Side-chain preferences of a minibinder against a YcxB-like protein

The target is a YcxB-like protein domain-containing protein, or possibly one domain of it: MGRKIERTLEVRHILAKKKHKLTDGSYKEYAYDQYFLSTYIHIPKSWVEEGYMRFKLIAVDEAHSFLIVPENISRQEIIELRRKLKSMLKKEGKT

The starting design is an 86-residue minibinder: SKKKLKKRFRKMAKRMLKKLGLTNYSDEFLDIAFSNYLNLFFGEGDDDDDDDDDDDDDDDDDELSGLVLVARLKGKPFIIIVFIPQ

Here is the predicted structure of the unmutated complex.
Amino acid sequence: MGRKIERTLEVRHILAKKKHKLTDGSYKEYAYDQYFLSTYIHIPKSWVEEGYMRFKLIAVDEAHSFLIVPENISRQEIIELRRKLKSMLKKEGKT
Amino acid sequence: SKKKLKKRFRKMAKRMLKKLGLTNYSDEFLDIAFSNYLNLFFGEGDDDDDDDDDDDDDDDDDELSGLVLVARLKGKPFIIIVFIPQ
Repeated sequence: MGRKIERTLEVRHILAKKKHKLTDGSYKEYAYDQYFLSTYIHIPKSWVEEGYMRFKLIAVDEAHSFLIVPENISRQEIIELRRKLKSMLKKEGKT
Repeated sequence: SKKKLKKRFRKMAKRMLKKLGLTNYSDEFLDIAFSNYLNLFFGEGDDDDDDDDDDDDDDDDDELSGLVLVARLKGKPFIIIVFIPQ
């Protein structure tokens, strides 16, 4: 039985802030990332008017990124996007 | 401040879109991208005050934890959500 791998998910990032009371009575504040897959993604109204009603969420692990693309996107278009994204971030990481 | 963050975000988003070869963006697309950035990286209800997390020492997750791009490629819409690991 094939597993359904095409679920629409919204990535939500919340910066959680906590204060820890140190032994000397002072406070240390630290922040850490929390990532949620249960938020609404704002899209342009024109996309809905053009009939784009279903999207795929595609993880690009090597680029620490997610792509949200129309459901009917071709494999070639996904490959092109992945290549562009990796090139963009690799250049960002190099001096 | 939130105004300063918006200007910084828009400048970086335009730069990244140019690197992707996607120069047909609009102010509306940039505004929607920034809205998503705030919702995804700061939370919409609890992070109104986080627009002042412009600490000069901490280029942490609060300011450059990520990026959101809203664009089209060959007419097809897409969104990229980038997590910057610095």

The site centers on a target strand running from His64 to Pro70, whose backbone pairs with the binder's second strand at Ile79, Ile81 and Phe83. The binder's first helix lies against the target helix bearing Lys84, Met88 and Glu92, and its second helix covers the target loop from Ile41 to Pro44. All structures and changes in binding described here are computed, not measured.

The first candidate changes aspartate 50 to asparagine and phenylalanine 83 to histidine, with no predicted effect on binding. Binder position 50 lies in a loop and makes no lasting contact in either form. His83 keeps the backbone hydrogen bond to target His64 but gives up the packing that Phe83 had against His64 and Phe66, which suggests that this packing is dispensable. The starting design is retained.

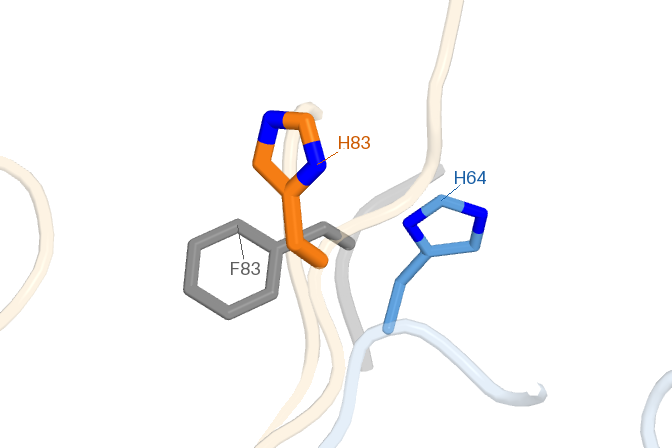
Phenylalanine 83 to histidine beside target His64, with the old binder overlaid on the new pose, the old side chain gray, the new one orange and the target blue. Each close-up shows one of several predicted models, with close polar atoms joined by dashes; only those that persist from model to model count as bonds in the text.

Applied to this binder, phenylalanine 78 to tyrosine is predicted to be detrimental. In the second strand, Phe78 rests on target Leu81, and Tyr78 also reaches target Val69 and Ile73. Other contacts form, but binder Leu73 leaves target Leu81 and binder Lys74 loses its salt bridge to target Glu80. The hydroxyl may be awkward to accommodate among these nonpolar residues, and the mutation is dropped.

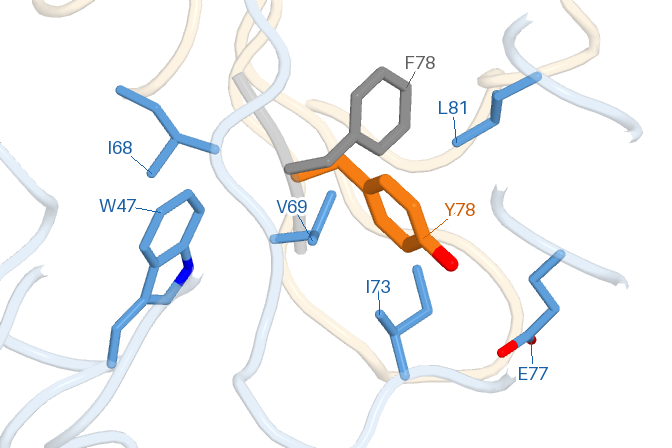
Phenylalanine 78 to tyrosine, with target Val69, Ile73, Glu77 and Leu81.

The likely effect of lysine 7 to arginine with leucine 73 to methionine is that modelled binding becomes neither stronger nor weaker. Binder position 7, in the first helix, has no stable partner either way. In the first strand, Leu73 touches target Leu81, while the more flexible Met73 extends to target Glu77 and Glu80 as well. Neither mutation is kept.

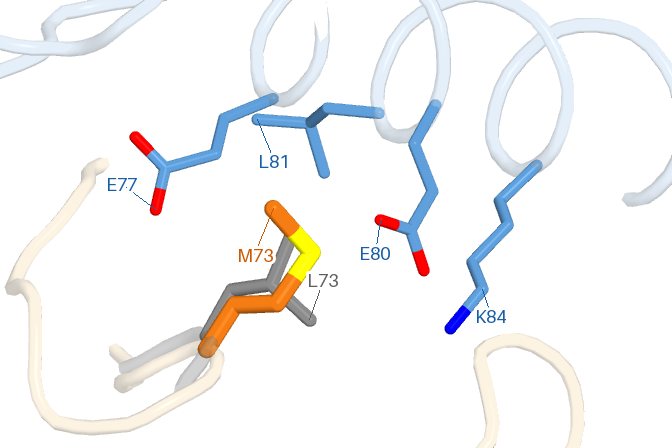
Leucine 73 to methionine, with target Glu77, Glu80, Leu81 and Lys84.

Aspartate 50 to glutamate, tried alone, leaves predicted binding unchanged. The longer side chain keeps the negative charge and, like the original, finds no lasting hold on the target from the binder's acidic loop.

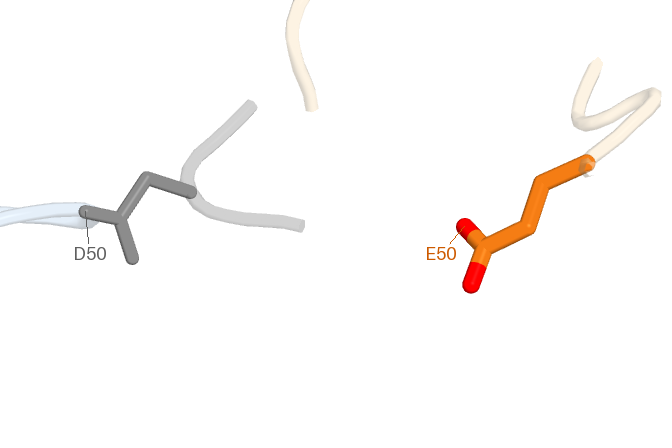
Aspartate 50 to glutamate, old binder overlaid on the new pose, with no target residue near enough to draw.

Changing glutamate 44 to aspartate and phenylalanine 83 to methionine is predicted to be neutral. Binder loop position 44 stays free of steady contact. Met83 keeps both the backbone bond and the packing with target His64, but loses target Phe66. Here the main chain seems to matter more than the ring. The starting design still stands.

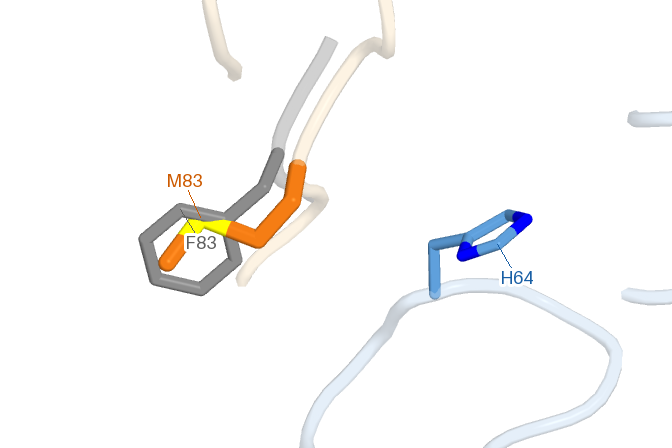
Phenylalanine 83 to methionine beside target His64, old binder overlaid on the new pose.

The expected effect of phenylalanine 78 to valine is stronger binding. Val78 packs against target Val69, where Phe78 leaned on Leu81. Binder Leu20 gains target Leu85 and binder Phe29 gains target Trp47, while the salt bridge from binder Lys74 is lost. These shifts also accompany tyrosine, so they cannot by themselves explain the gain. More plausibly, a compact, β-branched residue suits the strand and fits this nonpolar patch better than either ring. This candidate becomes the best design so far.

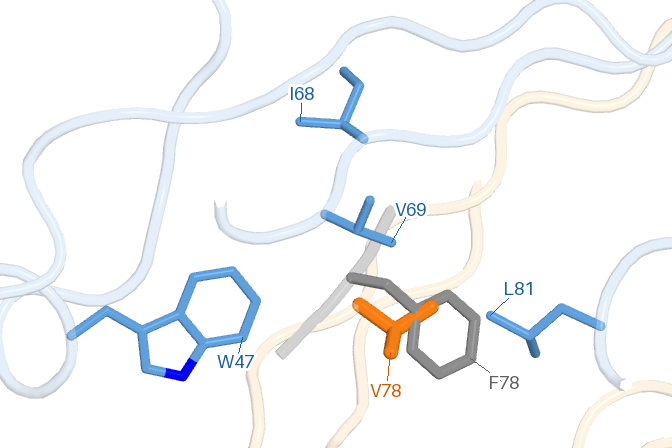
Phenylalanine 78 to valine, with target Trp47, Ile68, Val69 and Leu81.

On this new background, leucine 5 to glutamate makes no predicted difference. Leu5, in the binder's first helix, only grazes target Arg3, whereas Glu5 forms a salt bridge with it. The charges are complementary, but a pair at the edge of the site may gain little over contact with water. Leucine stays.

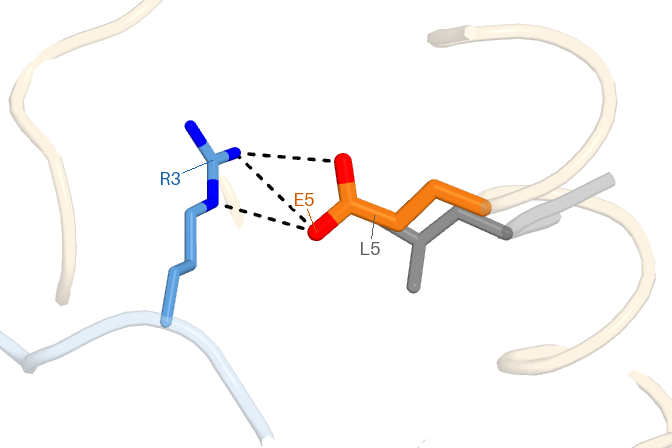
Leucine 5 to glutamate, with target Arg3.

Asparagine 39 to arginine is likewise predicted to be neutral. In the binder's second helix, the backbone of Asn39 hydrogen-bonds to target Arg7, while Arg39 lies against target Tyr40 instead. One modest contact appears to substitute for another, and the mutation is not adopted.

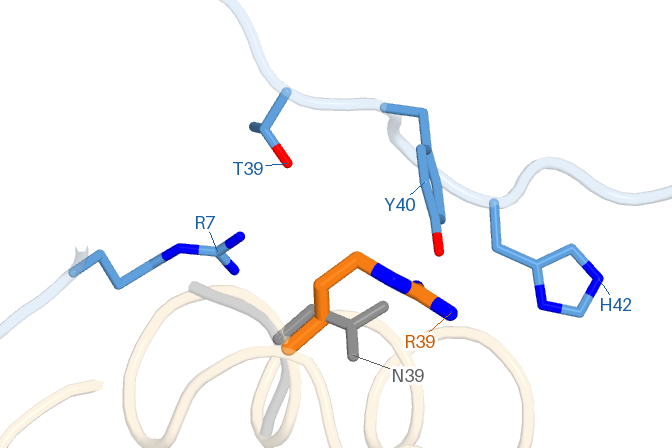
Asparagine 39 to arginine, with target Arg7, Thr39, Tyr40 and His42.

The likely result of serine 65 to threonine with isoleucine 81 to threonine is weaker computed binding. Binder loop position 65 has no steady contact before or after, and Thr81 preserves the backbone pairing of Ile81 with target Phe66. Elsewhere, binder Leu40 loses target Ile41 and binder Phe42 loses target Arg3. A more polar strand residue might unsettle the binder's own packing, but the two mutations cannot be separated, and both are discarded.

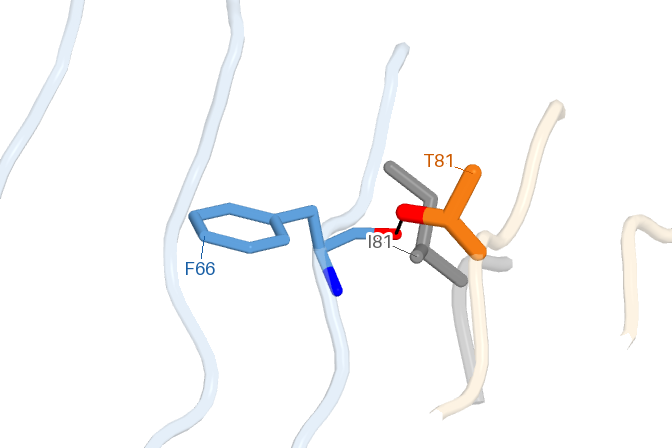
Isoleucine 81 to threonine beside target Phe66, old binder overlaid on the new pose.

Valine 82 to leucine has no effect on predicted binding. In the binder's second strand, Val82 touches target Leu89, and the longer Leu82 meets target Ser65 and Met88 instead. Extra nonpolar bulk seems only to relocate the packing, so the best design so far is unchanged.

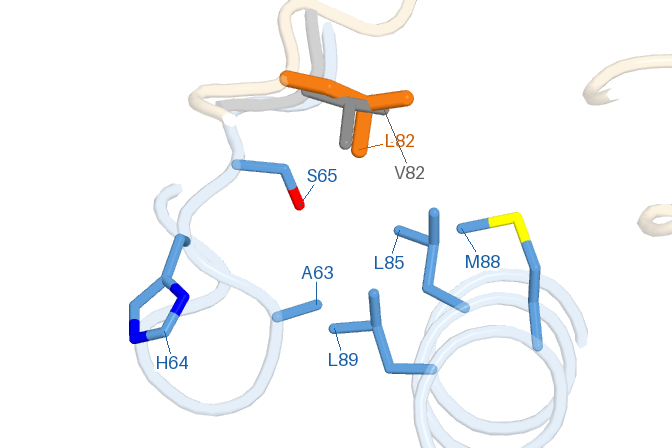
Valine 82 to leucine, with target Ser65, Leu85, Met88 and Leu89.

Applied together, lysine 11 to arginine and valine 82 to histidine are predicted to be beneficial. Position 11, in the binder's first helix, makes no lasting contact as either residue. His82 trades the packing on target Leu89 for hydrogen bonds to target Ser65 and the backbone of Ala63, and the salt bridge between binder Lys74 and target Glu80 returns. Polar bonds that neither valine nor leucine can offer are a plausible explanation, although histidine is not tested alone. Both mutations join Val78 in the best design so far.

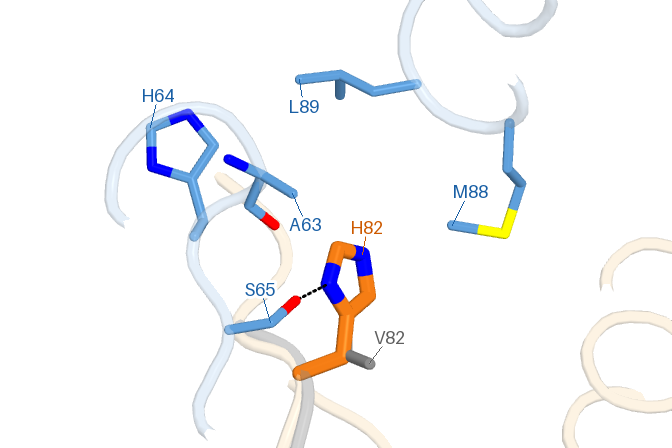
Valine 82 to histidine, with target Ala63, His64, Ser65, Met88 and Leu89.

With asparagine 39 to glutamine, binding is expected to be neither stronger nor weaker. The bond from the binder's backbone to target Arg7 gives way to one from Gln39 to the backbone of target Tyr40. As with arginine, the exchange looks even, and asparagine remains.

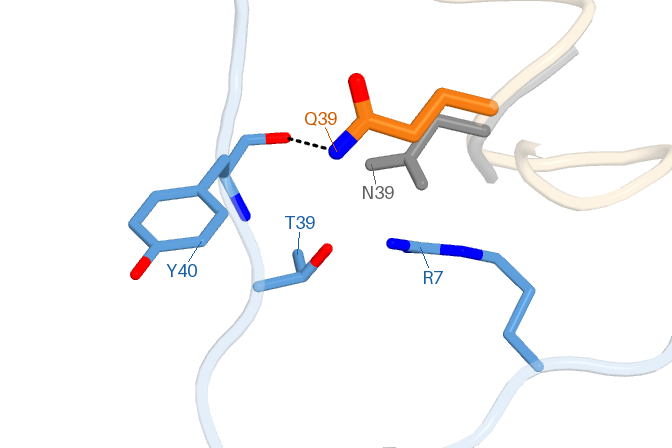
Asparagine 39 to glutamine, with target Arg7, Thr39 and Tyr40.

Proline 77 to leucine is unfavorable in the prediction. Pro77, in the binder's second strand, nestles among target Trp47, Tyr52 and Pro70. Leu77 keeps the aromatic partners and adds a bond from its backbone to Tyr52, but loses Pro70. The binder also shifts, with its Phe29 leaving target Pro44 and its Ile32 leaving target His42 and Ile43. Proline's compact, rigid ring probably helps set the binder's position, and it is retained.

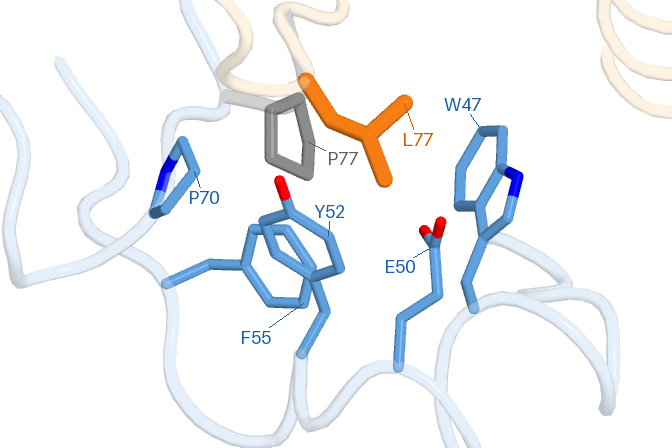
Proline 77 to leucine, with target Trp47, Tyr52, Phe55 and Pro70.

Combining leucine 22 to valine with phenylalanine 41 to leucine is predicted to be strongly detrimental. Leu22, in a binder loop, packs on target Leu81, a contact the shorter valine does not hold. Phe41, in the second helix, merely brushes target Ile5, and Leu41 has no stable partner. Binder Leu20 and Leu40 also lose target Leu85 and Ile41, respectively. Shrinking both residues may loosen the hydrophobic packing more widely, though the share of each is unknown. Neither is carried forward.

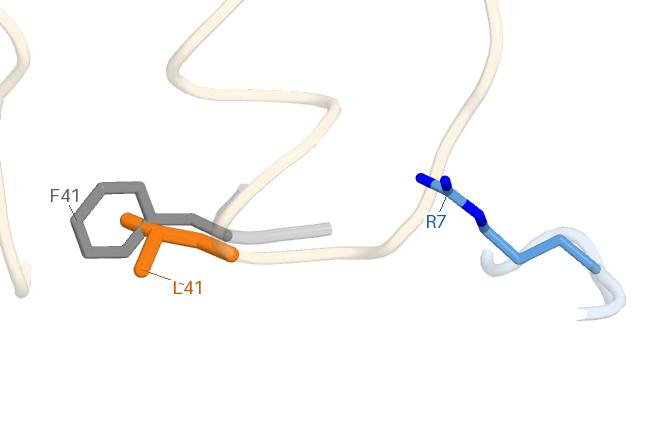
Phenylalanine 41 to leucine, with target Arg7.

The likely effect of glycine 45 to aspartate with leucine 73 to phenylalanine is no change in modelled binding. Binder loop position 45 has no steady partner in either form. Leu73 now touches target Glu77 and Leu81, and Phe73 adds target Glu80 and Lys84. As with methionine, covering more of this largely charged surface brings no evident return, and the pair is set aside.

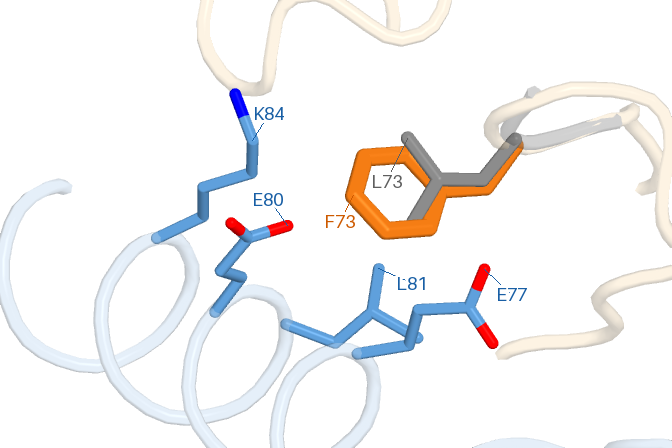
Leucine 73 to phenylalanine, with target Glu77, Glu80, Leu81 and Lys84.

Asparagine 39 to lysine with isoleucine 80 to arginine is highly unfavorable for predicted binding. No reliable pose emerges, so the new contacts cannot be described. Beforehand, binder Asn39 bonds through its backbone to target Arg7, and binder Ile80 packs against target Leu67 and Leu85. Since position 39 tolerates arginine and glutamine, the likelier cause is a charge forced between those leucines, though neither mutation is tested alone. Both are rejected.

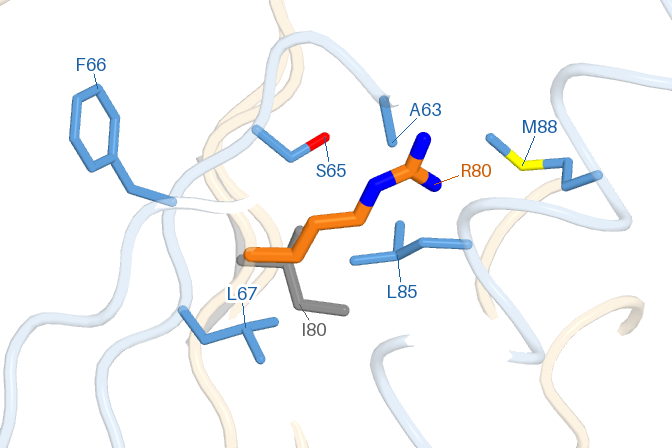
Isoleucine 80 to arginine, overlaid on the earlier design's pose, with target Ser65, Leu67, Leu85 and Met88.

The best design overall carries lysine 11 to arginine, phenylalanine 78 to valine and valine 82 to histidine. It is predicted to bind far better than the starting design, with a confidently modelled interface.

Its sequence is: SKKKLKKRFRRMAKRMLKKLGLTNYSDEFLDIAFSNYLNLFFGEGDDDDDDDDDDDDDDDDDELSGLVLVARLKGKPVIIIHFIPQ

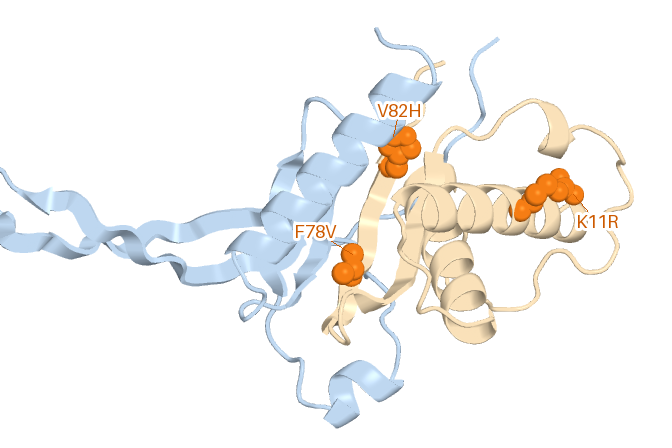
The final complex, with the target pale blue, the binder pale orange and the side chains that differ from the start as orange spheres.

The predictions favor a binder whose strand pairs with target His64, Phe66 and Ile68 and presents well-fitted side chains along it. On the binder, this means proline at 77 against target Trp47, Tyr52 and Pro70, and a small, branched residue at 78 against target Val69 and Leu81. It probably also means hydrophobic residues at 80 and 81, and histidine at 82, accompanied here by Arg11, to bond with target Ala63 and Ser65. Around the strand, binder Leu20 and Leu22 cover the target helix at Leu81 to Met88, while binder Phe29, Ile32 and Leu40 cover the target loop at Ile41 to Pro44. Salt bridges to target Glu50, Glu77, Glu80 and Glu92 border this core.

The predictions disfavor an aromatic ring at binder position 78 and leucine at 77. From paired mutations, they also caution against a charge at 80, threonine at both 65 and 81, and smaller residues at both 22 and 41. Binder positions 5, 73 and 83 and the acidic loop tolerate the substitutions tried, as does 39 for arginine and glutamine, but added contacts at these positions bring no computed gain.